Q: Which surface of the target does this 92-residue minibinder cover? The target is preprotein translocase subunit TatB, possibly just one domain of it.

Target: MDADLTLDARGLLCPLPVLKLRKRLKSLEIGQVLELWADDPAAVIDVQHYCTESGHDFLGMDEQDGYTAYRVRKAG

Starting binder: HISPAARKALDDAVAGFRANEKIIERYLKTDSDAGESVLNNILKGIAEAAKGMSIDELRRFKVLLVGELRSPAIARAVDAFASSLLQRKINQ

Folding the sequences together gives this model.
């Protein structure tokens, strides 16, 4: 899956990765995909909750070495 | 009724939030990333201190910390953060 933008939030404690995601999504066009990197375990739940609350599409997550890559598509 | 270590951590966090109130509020309220590392560093200090606290002590610590914060935006963010730490400790 290709992402239009990669956003590095490793080292940030929740809720900061989601807040960083929210800020960057404002500049994307509908349909664009952002890949967020976060290593706080709470981000697993927080990113999904954010997508549910905001209406953006949660496309999935992939475990990496020491962090998780979350993919979100700008919607609405 | 929190331990001396928890009290010091609380006082340090409050001092950090008060000294950086405007830039942290800007970070929380706008699209600027200014203040991100300052806020994250204070949160890391809280998280480290929380490792040594019981569930009950962390619960009391959260109430005391949030109560010391003047900015509603900062208080909401810190309440959410501390609630997340508490939930993780409960789930362990």
């Amino acid at each position: 899956m290709d992402a239009d933008l990669t956003l590095d939030a490793r080292g940030l404690l929740c809720p900061l990765p989601v807040l960083k995601l929210r800020k960057r999504l404002k500049s994307l066009e509908i349909g664009q995909v952002l890949e967020l990197w976060a290593d706080d375990p709470a981000a697993v739940i927080d990113v999904q909750h954010y997508c549910t609350e905001s209406g953006h599409d949660f496309l999935g997550m992939d475990e990496q070495d020491g962090y998780t890559a979350y993919r979100v598509r700008k919607a609405g | 009724h929190i331990s001396p270590a928890a009290r010091k951590a609380l006082d340090d966090a409050v001092a950090g939030f008060r000294a950086n109130e405007k830039i942290i509020e800007r970070y929380l309220k706008t699209d600027s990333d200014a203040g991100e590392s300052v806020l994250n560093n204070i949160l890391k200090g809280i998280a480290e201190a929380a490792k040594g606290m019981s569930i009950d002590e962390l619960r009391r610590f959260k109430v005391l910390l949030v109560g010391e914060l003047r900015s509603p935006a900062i208080a909401r963010a810190v309440d959410a953060f501390a609630s997340s730490l508490l939930q993780r400790k409960i789930n362990q």

A: It covers a leucine-rich patch, target L12, L13, L16 and L19, along with the charged K20, K23, K26 and D40. All structures and changes in binding here come from computation, not measurement. Each candidate makes one swap in the template, the best binder so far.

Q: Does K44F make this a better or a worse binder?

A: A worse one, by prediction. Binder K44, in helix 2, rests against target L13, whereas phenylalanine finds no lasting contact. The binder shifts, and its Y27 and T30 trade backbone hydrogen bonds with target K23 for bonds with R22. The start remains the template.

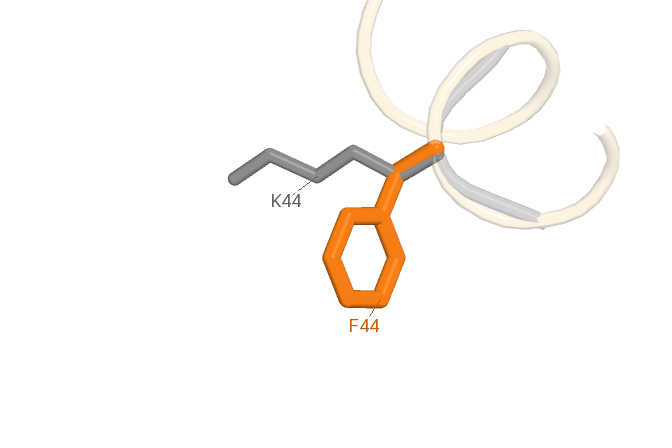
K44F, with the old binder overlaid on the new pose: old side chain gray, new orange, and target residues blue when near enough to draw, as none is here. Dashes in these pictures mark polar contacts in a single prediction; only those that persist from model to model count as bonds in the text.

Q: Is binding preserved with R59K?

A: Essentially preserved, the prediction says. Neither side chain at this helix 3 position holds a target contact, and the swap is not kept.

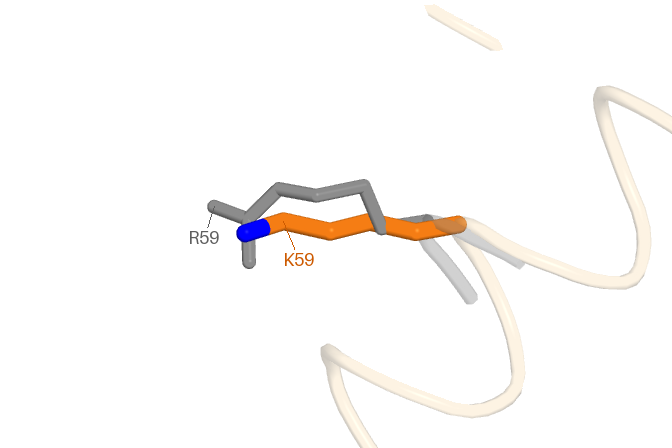
R59K, with no target residue near enough to draw.

Q: How should E25D rank against the template?

A: Above it in predicted binding, so this candidate becomes the template. The acidic side chain in helix 1 gets shorter, but neither version steadily touches the target, so contacts don't explain the gain.

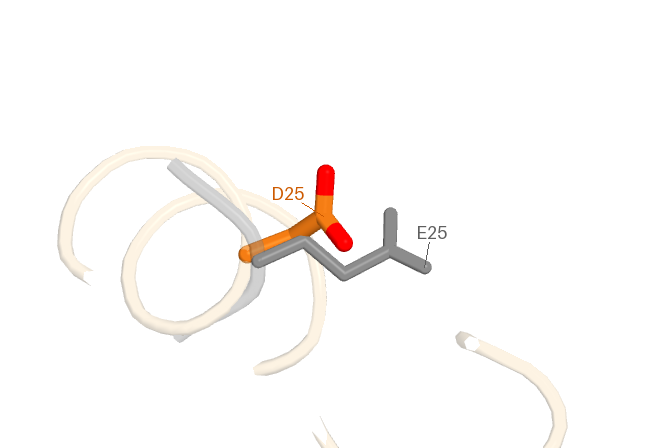
E25D, with no target residue in range.

Q: Would the binder bind better or worse after F17L?

A: Better, as modelled, and L17 joins D25 in the template. This helix 1 position has no stable target contact before or after, but binder A80 now meets target P15. The smaller side chain may let the helices settle differently.

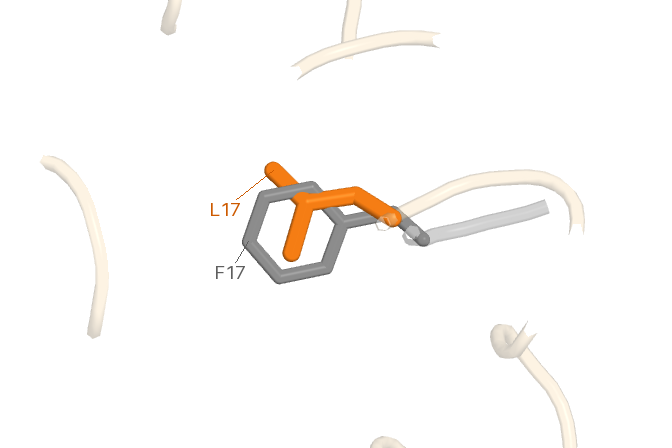
F17L, with no target residue close by.

Q: Does it bind better with E36A?

A: No, it is predicted to bind far worse. Binder E36, in helix 2, lies against target L12 and forms a salt bridge with K20. Alanine only grazes target L16, and binder D33 loses its own bridge to K20, so that lysine loses both acidic partners.

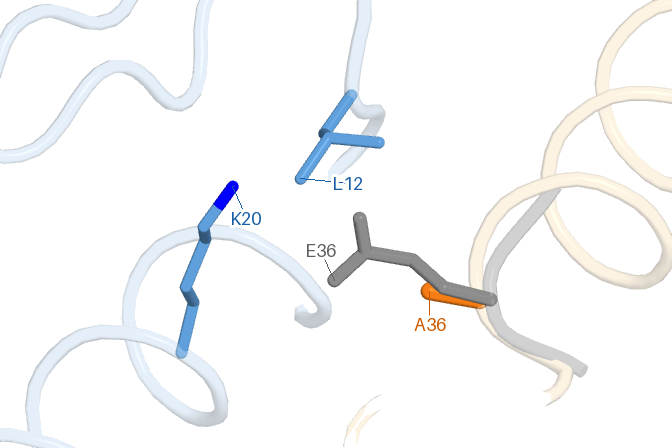
E36A beside target L12 and K20.

Q: Is the E36S candidate a better or a worse binder?

A: Far worse, by prediction. No reliable bound arrangement emerges, so its contacts are unknown. Like alanine, serine lacks glutamate's reach and charge, which probably matter beside target K20. E36 stays.

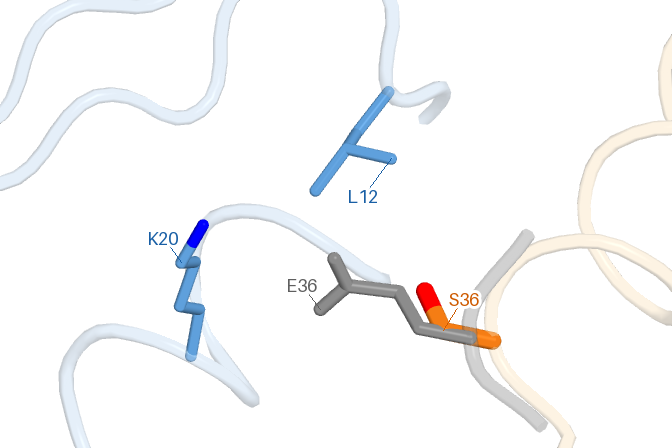
E36S beside target L12 and K20.

Q: Does binding hold up with F81Y?

A: No, predicted binding falls sharply. Binder F81, in helix 4, sits against target L13, while tyrosine only brushes L13 and C14. Binder A80 also leaves target P15, and binder R88 loses its salt bridge to target D40. The added hydroxyl may not fit, and the swap is dropped.

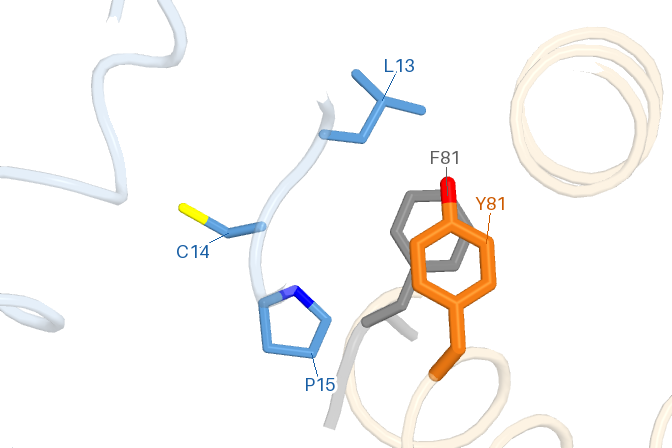
F81Y with target L13, C14 and P15.

Q: Where does N40F rank against the template?

A: Far below it, as computed. Binder N40, in helix 2, hydrogen-bonds to the backbone of target G11 and L13 while touching L12 and L16. Phenylalanine cannot make those side-chain bonds and lies against target L16 and K20. The binder shifts: its Y27 and T30 lose their backbone bonds with target K23, while its Y27 and L28 gain bonds with target R22.

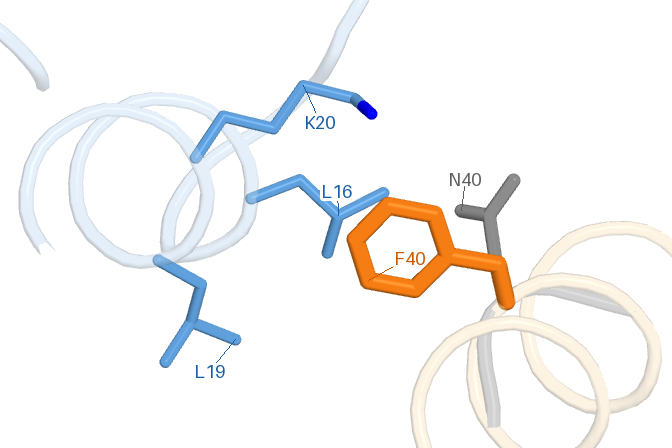
N40F, with the old binder overlaid on the new pose, near target L16, L19 and K20.

Q: Would R59K bind better or worse on the current template?

A: Neither; binding is expected to be similar. The position stays positive and still has no steady target partner, so R59 remains.

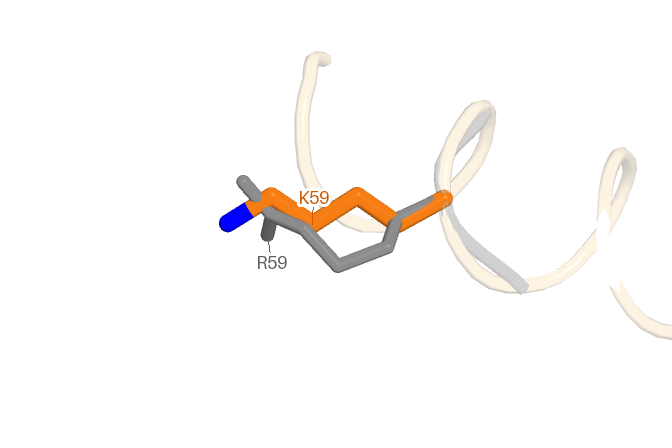
R59K, with no target residue within drawing distance.

Q: Does N40M improve binding?

A: No, the prediction is far worse. Methionine keeps contact with target L16 but loses L12 and the bonds to the G11 and L13 backbone. The binder shifts much as with phenylalanine. Both results suggest that hydrophobic bulk cannot replace the anchoring amide, and N40 stays.

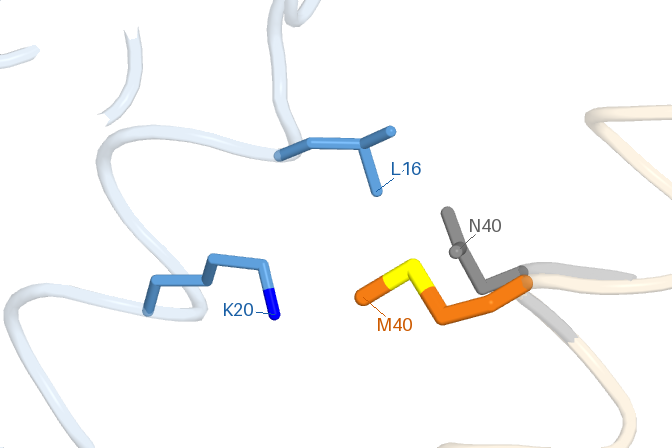
N40M, with the old binder overlaid on the new pose, near target L16 and K20.

Q: Does L28F give a better or a worse binder?

A: A worse one, as modelled, so it is not kept. Binder L28, in helix 1, hardly reaches target L19. Phenylalanine makes fuller contact there, but binder A80 loses target P15. Extra bulk at one spot may disturb the fit at another.

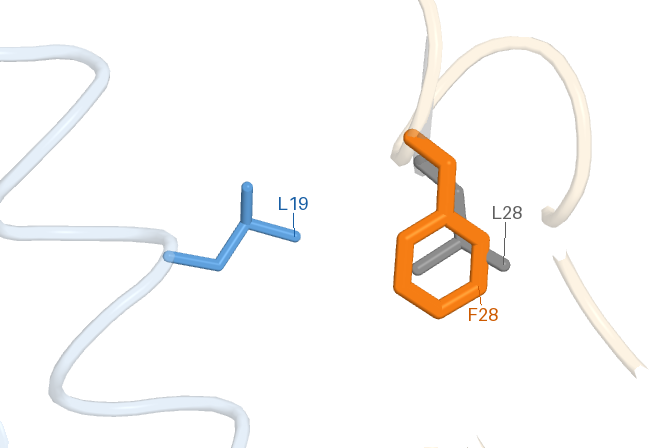
L28F next to target L19.

Q: Is binding maintained with D31G?

A: No, it is predicted to drop greatly, and D31 stays. This binder loop residue forms a salt bridge with target K26. Glycine instead makes a backbone hydrogen bond with target K23, while binder Y27 and S32 lose theirs and Y27 leaves target L19. The lost charge and a looser loop could both contribute.

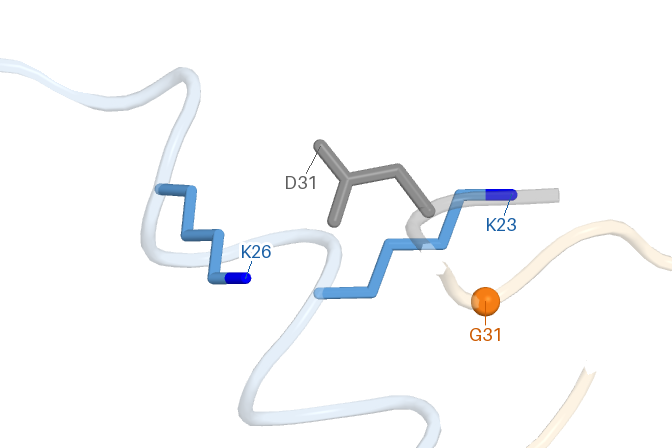
D31G with target K23 and K26.

Q: How does G52S rank?

A: Level with the template in predicted binding. Neither glycine nor serine at this helix 2 position engages the target steadily, and the template is unchanged.

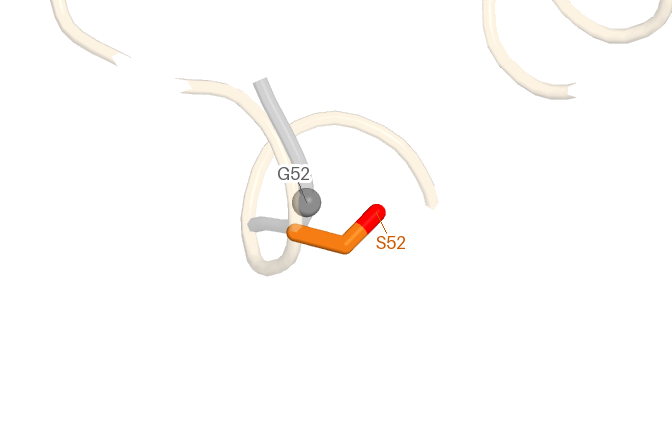
G52S, with no target residue nearby.

Q: Would binding be better or worse after F81H?

A: Better, by prediction, and H81 enters the template. Histidine keeps phenylalanine's contact with target L13 and adds a hydrogen bond to the C14 backbone. Binder L43 also gains target L13, and binder R88 gains target P41. Since tyrosine fares so poorly, the ring's size and the placement of its polar group probably matter more than polarity alone.

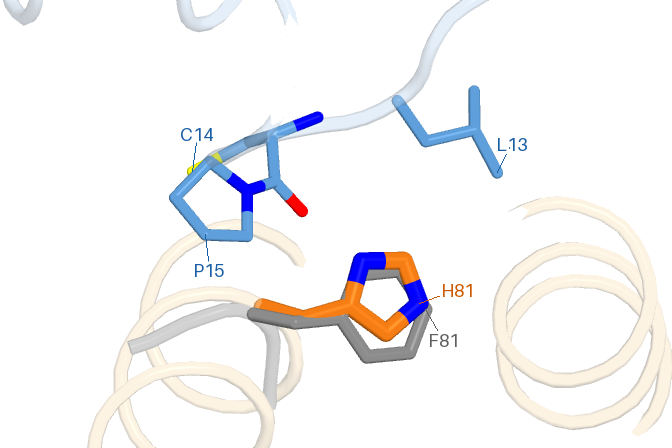
F81H with target L13, C14 and P15.

Q: Does the binder do better with T30S?

A: No, computed binding is about the same. Both loop residues make a backbone hydrogen bond with target K23, so threonine's methyl seems dispensable. Binder Y27 gains packing against that lysine with no clear benefit, and T30 stays.

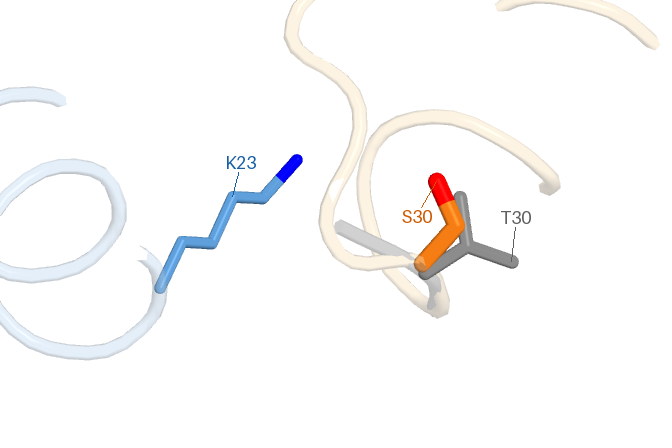
T30S beside target K23.

Q: Does E48D make the binder better or worse?

A: Neither; it is predicted to stay comparable. Both acids in helix 2 lack a lasting target contact, and the swap is not carried forward.

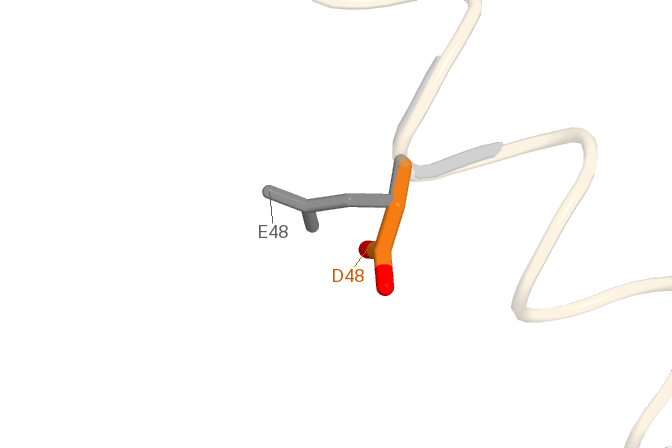
E48D, with no target residue in range.

Q: Is binding preserved with G52S now that H81 is present?

A: Yes, essentially, as modelled. The position again makes no stable target contact either way, and G52 stays.

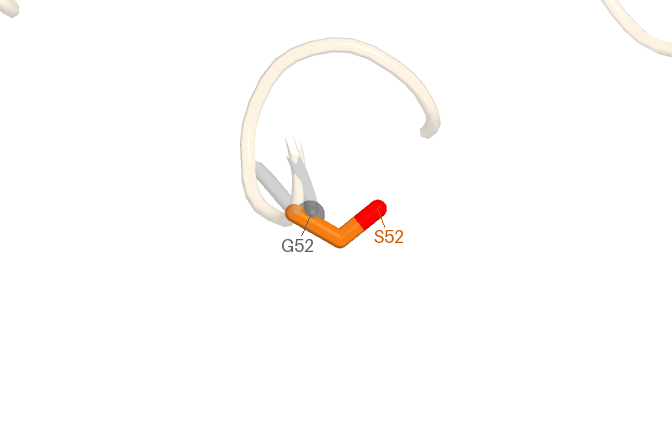
G52S, with no target residue close enough to show.

Q: Which candidate is best overall?

A: The one carrying F17L, E25D and F81H. It is predicted to bind far better than the start, with a confidently modelled interface.

Final binder: HISPAARKALDDAVAGLRANEKIIDRYLKTDSDAGESVLNNILKGIAEAAKGMSIDELRRFKVLLVGELRSPAIARAVDAHASSLLQRKINQ

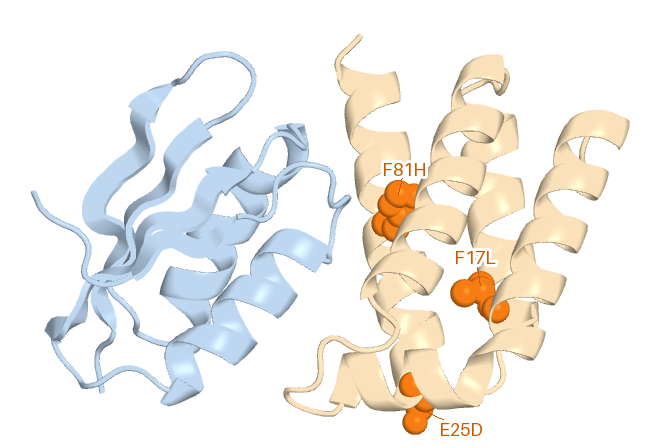
The final complex, with the target pale blue, the binder pale orange and side chains that differ from the start as orange spheres.

Q: What does this target want from a binder?

A: The predictions favor hydrophobic packing combined with well-placed polar groups. Binder Y27, L39, L43 and K44 cover target L13, L16 and L19, while binder A80 and S84 meet target P15 and C14. The target's loop backbone suits an amide at binder position 40 and a compact hydrogen-bonding ring at 81.

They also favor complementary charges: binder E36 and D33 facing target K20, binder D31 facing target K26, and binder R88 facing target D40. Binder Y27, T30 and S32 hold target K23 through backbone hydrogen bonds. Away from direct contact, leucine at binder position 17 and aspartate at 25 are preferred, while the mild swaps at 48, 52 and 59 matter little.

The predictions argue against small uncharged residues at binder position 36, glycine at 31, large hydrophobic residues at 40, tyrosine at 81, and phenylalanine at 28 or 44.